# Notebook: a helical minibinder for a CX domain-containing protein

Target, the CX domain-containing protein of Caenorhabditis angaria (possibly one domain of it): MFKILTLFALLSILGFAQGTSLQSIPVLIPNSFSVFVNKDSEGITRHLTSAKNPDEWQFFYFCGNKKYKGKCGFWVDKKNNKIAGANNNVKKSGQEVTISKSVLGDAGSYAKFPENKDANQAYIERLDVYVQEGPKPPKL

Starting binder, a 65-residue helical minibinder: NHEIRRRSLDIIKELFSSGKKDFRKEFEEMTGIKLDEKELKEFIEGIEDPQELNKYFQILNLLLN

Folding the sequences together gives this model.
């Protein structure tokens, strides 16, 4: 009984995948937003709204892991080239990774790195971030 | 927000009913919150800030998987 109900709930979530993400947040510039990771996560990854290709993911590796010496602490592409002009205001505290001083260029899909090996769970774990400018205050 | 809240409540129910791992200690370590199932559901139901609600959804989903 519970397994059948859980299956229907999972199928409903997967049905939303075709046109929308499961989870999304609006972020008003310059507010912060967070991605939560496992204790053994090596960084975070993102696919920007501005990306031209579906495989154009970027990575922010944590510097506590010697595996990423020389390529941690800033956004890199999958060839480990530093992304020019990227917002590198990224801080990990425990399992919370906070991106601060948000800009329009931060809009995209975010996840822990490495992602879950199960593709369906990886999709569920992705956070879509919609970055917005606020209304301009009236001049006095 | 309604979908994220409903899913969060479903995850709480599944975590407490499963018994496959001791998620309560890990949840307390991440959040500082030590609540039983009813109290945690009431806590989640009371969150009005969408980013705060999403925070707890992310945490609960990590513990489920």
């Amino acid at each position: 009984m519970f397994k059948i109900l859980t299956l229907f709930a999972l199928l409903s979530i997967l049905g939303f995948a075709q046109g929308t993400s499961l989870q999304s947040i609006p972020v008003l510039i310059p507010n912060s937003f967070s991605v939560f990771v496992n204790k053994d996560s090596e960084g975070i990854t993102r696919h920007l709204t501005s990306a031209k290709n579906p495989d154009e993911w970027q990575f922010f590796y944590f510097c506590g892991n010697k595996k990423y010496k020389g390529k941690c602490g800033f956004w890199v592409d999958k060839k480990n080239n530093k992304i020019a002009g990227a917002n590198n205001n990224v801080k990990k505290s425990g399992q919370e990774v906070t991106i601060s001083k948000s800009v329009l260029g931060d809009a995209g899909s975010y996840a822990k790195f490495p992602e879950n090996k199960d593709a369906n769970q990886a999709y569920i774990e992705r956070l879509d971030v919609y970055v917005q400018e606020g209304p301009k205050p009236p001049k006095l | 927000n309604h979908e994220i809240r409903r899913r969060s409540l479903d995850i709480i129910k599944e975590l407490f009913s499963s018994g496959k791992k001791d998620f309560r200690k890990e949840f307390e370590e991440m959040t500082g919150i030590k609540l039983d199932e009813k109290e945690l559901k009431e806590f989640i139901e009371g969150i009005e800030d969408p980013q705060e609600l999403n925070k707890y959804f992310q945490i609960l989903n990590l513990l489920l998987n």

The complexes here are computer models, and each verdict on binding is read from those models; nothing was measured.

In the starting model, helix 4 of the binder lies along strand residues of the target. Binder Gln51 and Asn54 pack on target Ile25, and Asn54 also hydrogen-bonds to target Gln23, which Phe57 covers. Further along, Lys55, Gln58, Ile59 and Leu62 gather around target Phe36, with Leu62 reaching Val37 and Gln58 hydrogen-bonding to the backbone of Ser34 and Phe36. At the chain end, Asn65 hydrogen-bonds to target Gln121. Helix 1 adds Ile4, against Gln23. Helix 2 adds Met30, against Gln95, and Glu29, in a salt bridge with Lys39. The starting binder is the first parent; a mutant replaces it only when predicted to bind better.

## Valine for Ile59, lysine for Asn61

The mutant with valine in place of Ile59 and lysine in place of Asn61 is predicted to be a much weaker binder than the parent. In the parent, Ile59 packs on target Phe36, while Asn61 sits at the fringe of Ile124 and Glu125. The mutant's placement is too uncertain to read new contacts from. Valine is smaller and may cover Phe36 less well; lysine should suit Glu125 by charge, so its part is unclear. The parent stays.

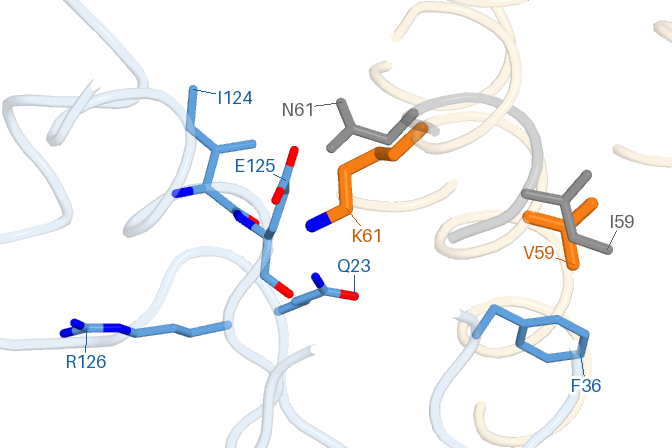
Binder Ile59 to valine and Asn61 to lysine, laid onto the parent's pose (old side chains gray, new ones orange, target residues blue), near target Phe36, Ile124 and Glu125. These views use one predicted model apiece and draw its polar contacts as dashes; the text counts only contacts that most of the models share.

## Isoleucine for Asn54, tyrosine for Lys55

With isoleucine in place of Asn54 and tyrosine in place of Lys55, the modelled complex is far less stable than the parent's. Asn54 hydrogen-bonds to target Gln23 and packs on Ile25; Lys55 lies on Phe36. Isoleucine has no side-chain group to hydrogen-bond with Gln23, a likely cost. Tyrosine could in principle stack on Phe36, but the model gives no dependable pose to show it. The parent is unchanged.

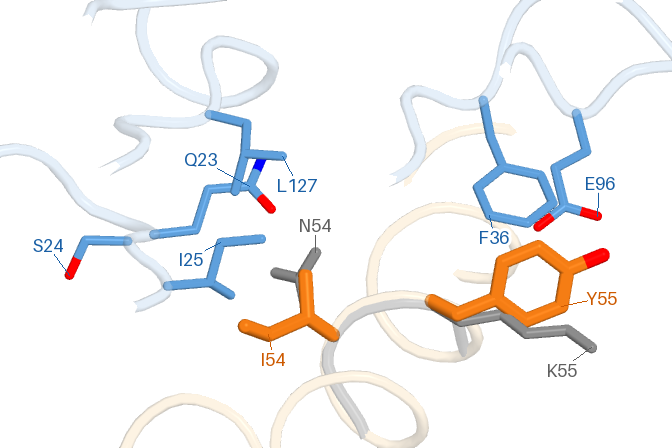
Binder Asn54 to isoleucine and Lys55 to tyrosine, laid onto the parent's pose, near target Gln23, Ile25 and Phe36.

## Alanine for Pro50, tyrosine for Phe57, asparagine for Leu62

Seemingly, the predicted affinity of the mutant with alanine in place of Pro50, tyrosine in place of Phe57 and asparagine in place of Leu62 is lower than the parent's. Ala50 only grazes target Ile25 and Pro26, where Pro50 had no lasting contact, and Tyr57 still packs on Gln23. The clearest change is at 62: leucine's packing on Phe36 and Val37 gives way to hydrogen bonds with the Phe36 backbone and Lys112. Perhaps those polar contacts do not repay the lost nonpolar cover. The parent is kept.

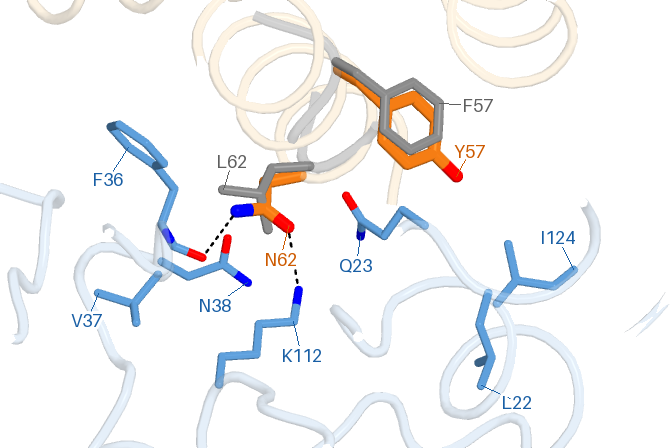
Binder Leu62 to asparagine and Phe57 to tyrosine, near target Gln23, Phe36, Val37 and Lys112.

## Proline for Glu26, tryptophan for Phe57, glutamine for Asn65

In this model, proline in place of Glu26, tryptophan in place of Phe57 and glutamine in place of Asn65 together appear to leave the binder much worse at binding the target. Glu26, in helix 2, only brushes target Gln95; Phe57 packs on Gln23; Asn65 contacts Gln121 and hydrogen-bonds to it. No reliable new interface emerges. Proline inside a helix tends to disrupt it, which may matter here, but the replacements cannot be told apart. The parent remains.

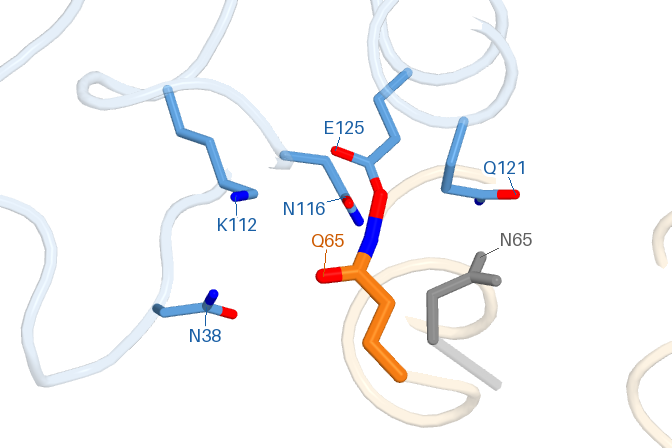
Binder Asn65 to glutamine, near target Lys112, Gln121 and Glu125.

## Phenylalanine for Glu29, glutamate for Gln51

Evaluated: phenylalanine in place of Glu29 with glutamate in place of Gln51. This binder is predicted to bind far more weakly than the parent. Glu29 forms the salt bridge with target Lys39, and Gln51 packs on Ile25. Phenylalanine cannot keep the salt bridge, and glutamate sets a negative charge beside a nonpolar side chain; either could hurt. The mutant's pose is too unsure to say more, and the parent carries on.

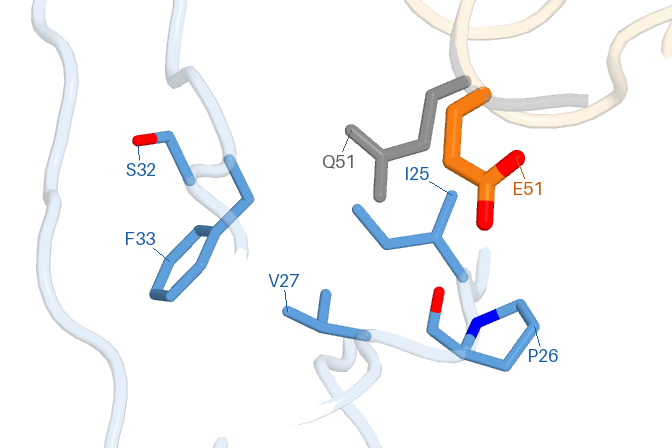
Binder Gln51 to glutamate, laid onto the parent's pose, near target Ile25, Pro26 and Ser32.

## Valine for Arg7, valine for Asn61

The mutant with valine in place of Arg7 and valine in place of Asn61 is predicted to bind about as strongly as the parent. Arg7 had no lasting contact; Val7 packs on target Phe8. Val61 packs on Ile124, which Asn61 scarcely met. Nearby, binder Asp10 now meets target Ile4 and binder Ile11 meets Phe8, while Asn65 loses its packing on Gln121. The added contacts bring no predicted benefit, and the model does not show why. Neither valine is carried forward.

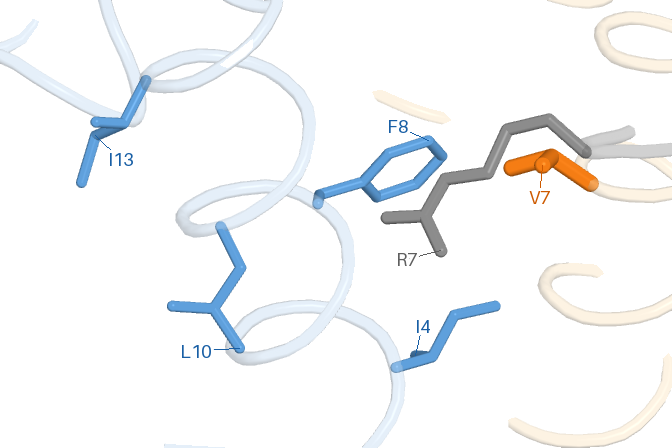
Binder Arg7 to valine, near target Ile4, Phe8, Leu10 and Ile13.

## Valine for Glu26, leucine for Asn65

The mutant with valine in place of Glu26 and leucine in place of Asn65 is predicted to be a much weaker binder than the parent. Glu26 makes only slight contact with target Gln95, but Asn65 hydrogen-bonds to Gln121. Leucine has no polar group to keep that bond, a plausible part of the loss. With no trustworthy pose, the share due to Val26 stays open. The parent holds.

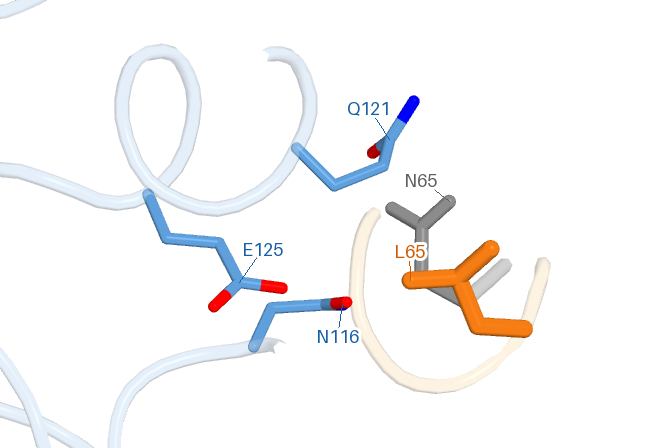
Binder Asn65 to leucine, laid onto the parent's pose, near target Asn116, Gln121 and Glu125.

## Lysine for Met30, glutamine for Asn65

With lysine in place of Met30 and glutamine in place of Asn65, the modelled complex is far less stable than the parent's. Met30 packs on target Gln95, and Asn65 pairs with Gln121. Glutamine keeps the amide on a longer chain, whereas lysine puts a charge where a nonpolar side chain lay; the latter seems the harsher change, though the two are not separated. The parent is unchanged.

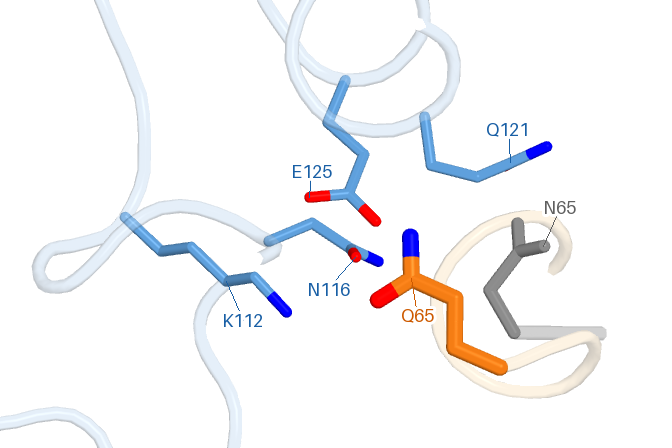
Binder Asn65 to glutamine, laid onto the parent's pose, near target Lys112, Gln121 and Glu125.

## Methionine for Asn1, leucine for Ile4

Seemingly, the predicted affinity of the mutant with methionine in place of Asn1 and leucine in place of Ile4 is higher than the parent's. Residue 1 has no lasting contact before or after. Residue 4 moves from target Gln23 to Leu22, where Arg7 and Phe57 now pack too; Phe57 also reaches Ile124. Closer nonpolar cover of Leu22 may be the benefit. Both replacements are carried forward, and this mutant becomes the parent.

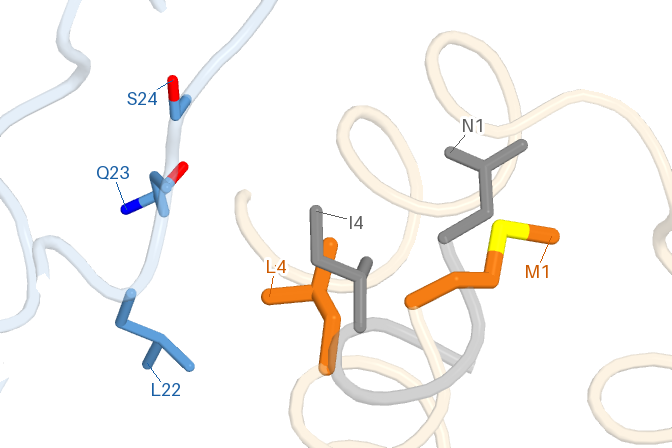
Binder Ile4 to leucine and Asn1 to methionine, near target Leu22, Gln23 and Ser24.

## Arginine for Glu3, alanine for Arg7, methionine for Ile59

In this model, arginine in place of Glu3, alanine in place of Arg7 and methionine in place of Ile59 appear to leave the binder better at binding the target. Arg3 packs on target Leu22, which Glu3 hardly met. Ala7 stays on Leu22, and Met59 stays on Phe36. Elsewhere, Lys55 gains a salt bridge with Glu96, and Gln58 packs on Val35. The added contacts fit the gain without assigning it to one replacement. All three go into the new parent.

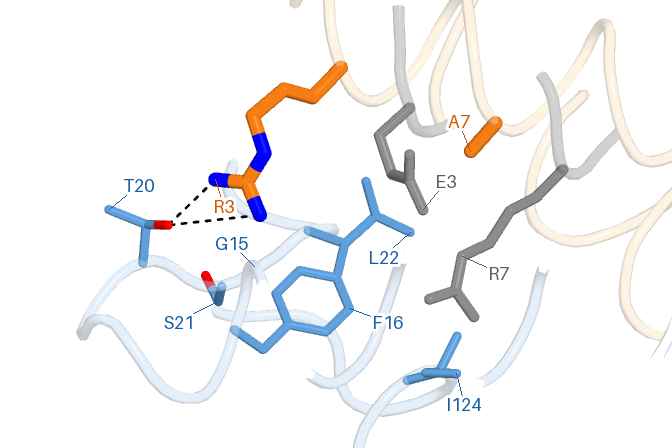
Binder Glu3 to arginine and Arg7 to alanine, near target Thr20, Leu22 and Ile124.

## Tyrosine for Phe57, valine for Leu62

Evaluated: tyrosine in place of Phe57 with valine in place of Leu62. This binder is predicted to bind far more weakly than the parent. Yet Tyr57 still packs on target Leu22 and Gln23, and Val62 holds Phe36 and Val37 while adding Asn38. Gln51 trades a hydrogen bond to the Pro26 backbone for one to the Ser32 backbone. These contacts do not explain so large a drop. The parent stays.

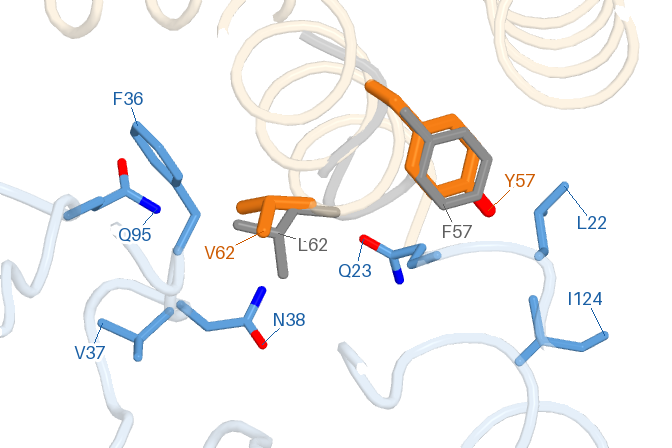
Binder Leu62 to valine and Phe57 to tyrosine, near target Leu22, Gln23, Phe36 and Val37.

## Leucine for Arg3, arginine for Asn65

The mutant with leucine in place of Arg3 and arginine in place of Asn65 is predicted to be a weaker binder than the parent. Leu3 packs on target Leu11 as well as Leu22. Arg65 gives up the hydrogen bond to Gln121 for a salt bridge with Glu125, but lies close to Lys112, whose like charge may offset the gain. Helix 1 picks up new contacts through Asp10, Ile11 and Glu14, while Gln51 loses its bond to the Pro26 backbone. The parent is kept.

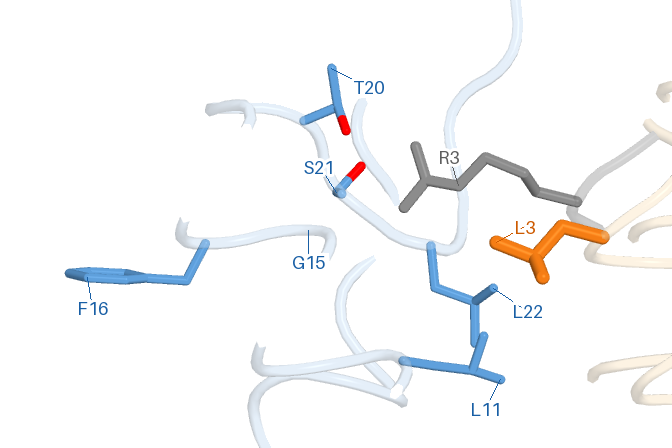
Binder Arg3 to leucine, near target Leu11, Thr20 and Leu22.

## Serine for Asn54, isoleucine for Met59

The mutant with serine in place of Asn54 and isoleucine in place of Met59 is predicted to be a stronger binder than the parent. Ser54 keeps the hydrogen bond to target Gln23 but drops the packing on Ile25; Ile59, the starting residue restored, still covers Phe36. Met30 now reaches Phe36 and Pro50 meets Pro26, while Lys55 loses Glu96 and Gln58 loses Val35. Gln51 switches from the Pro26 backbone to that of Ser32. The new nonpolar packing may outweigh the losses. Both replacements enter the new parent.

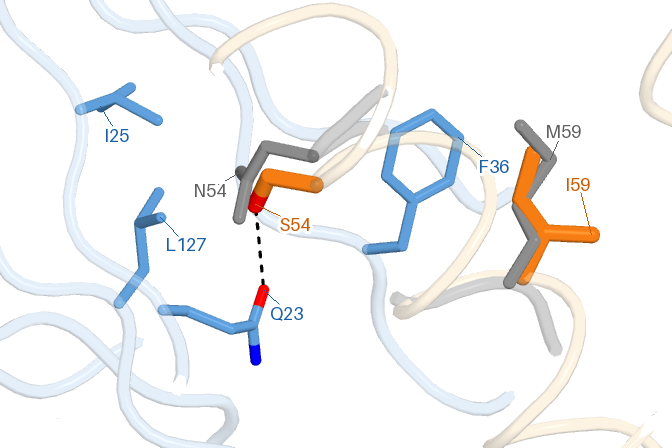
Binder Asn54 to serine and Met59 to isoleucine, near target Gln23, Ile25, Phe36 and Leu127.

## Threonine for Ser54, glutamine for Leu62

With threonine in place of Ser54 and glutamine in place of Leu62, the modelled complex is far less stable than the parent's. Thr54 packs on target Leu127 and loses the bond to Gln23, which Gln58 takes up while letting go of the Ser34 backbone. Gln62 leaves Phe36 and Val37 for Asn38 and a hydrogen bond to Gln95. Exchanging nonpolar cover for polar contact is a likely cost. The parent remains.

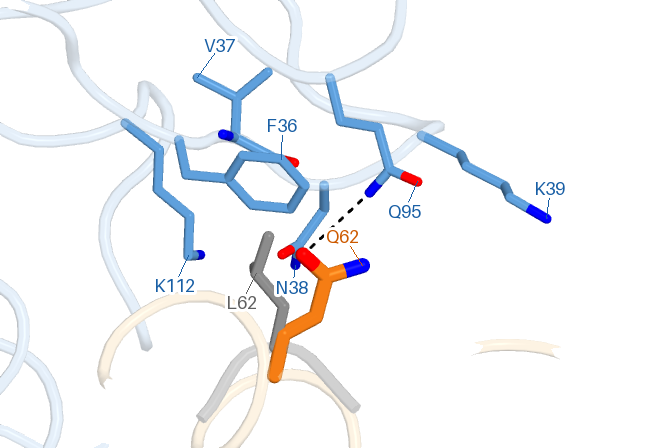
Binder Leu62 to glutamine, near target Phe36, Val37, Asn38 and Gln95.

## Asparagine for Ser54, methionine for Phe57, isoleucine for Gln58

Seemingly, the predicted affinity of the mutant with asparagine in place of Ser54, methionine in place of Phe57 and isoleucine in place of Gln58 is far lower than the parent's. Phe57 packs on target Leu22, Gln23 and Ile124; Gln58 hydrogen-bonds to the backbone of Ser34 and Phe36. Isoleucine's side chain cannot make those bonds, a probable contributor. Asn54 served earlier parents, so it alone is a less obvious culprit. No dependable pose settles the matter, and the parent is unchanged.

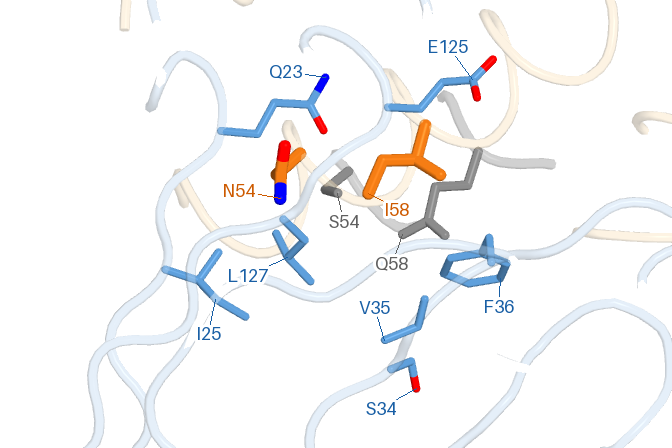
Binder Gln58 to isoleucine and Ser54 to asparagine, near target Gln23, Ser34 and Phe36.

## Tyrosine for Arg3, arginine for Glu14

In this model, tyrosine in place of Arg3 and arginine in place of Glu14 appear to leave the binder worse at binding the target. Arg3 packs on target Leu22 and hydrogen-bonds to Thr20; Tyr3 keeps only the packing. Residue 14 has no lasting contact either way. Leu4 gains Gln23, but Met30 loses Phe36 and Pro50 loses Pro26. The lost bond and packing fit the decline. Neither replacement is retained.

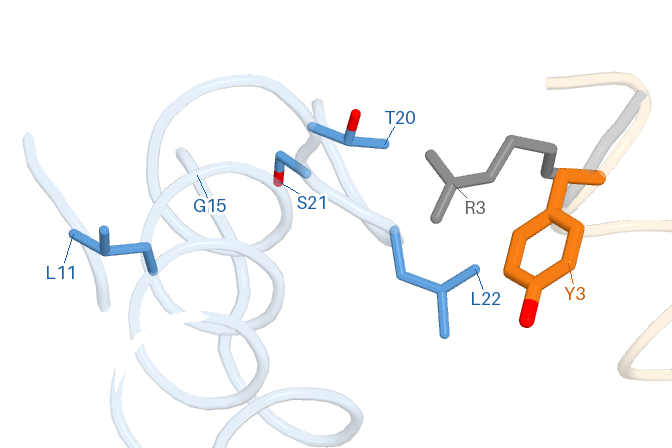
Binder Arg3 to tyrosine, near target Leu11, Thr20 and Leu22.

## The best binder

The last parent, with serine at 54 and isoleucine at 59, is the best of the series and is predicted to bind far better than the start. It differs from the start by Met1, Arg3, Leu4, Ala7 and Ser54.

Best binder: MHRLRRASLDIIKELFSSGKKDFRKEFEEMTGIKLDEKELKEFIEGIEDPQELSKYFQILNLLLN

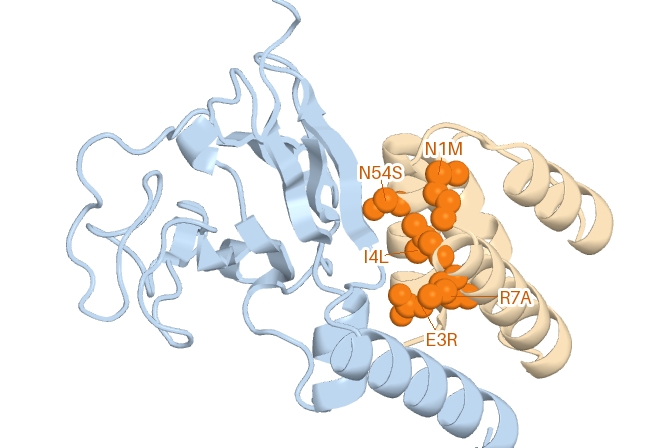
The whole final complex, target pale blue and binder pale orange, with the side chains that differ from the start as orange spheres.

## What this target wants from a binder

The predictions favor a helix 4 that sets nonpolar side chains against the target's strands, with a few well-placed polar groups. Ile59 and Leu62 cover target Phe36, and Leu62 also covers Val37. Methionine serves at 59, while valine was tried there only in a pair predicted to be much weaker. At 62, asparagine, valine and glutamine all accompany losses, so leucine is the safest choice. Phe57 spans Leu22, Gln23 and Ile124; tyrosine, tryptophan and methionine there all come with weaker predicted binding, always beside other changes.

Among the polar positions, residue 54 favors a small side chain that hydrogen-bonds to Gln23, as serine and asparagine do. Gln58 is best left to bond with the strand backbone, and Asn65 with Gln121; glutamine, leucine and arginine at 65 all sit in mutants predicted to be weaker. On helix 1, leucine at 4 and alanine at 7 suit Leu22, and arginine at 3 adds Thr20. Met30 and Gln51 also merit keeping.

What to avoid, on these predictions, is polar substitution over Phe36 and Val37, loss of hydrogen-bonding groups facing Gln23 or the strand backbone, and, more tentatively, positive charge near Lys112. The Glu29 salt bridge with Lys39 is absent from the final contacts, so its worth is uncertain. Because the replacements came in groups, each of these lessons is a lead to test singly.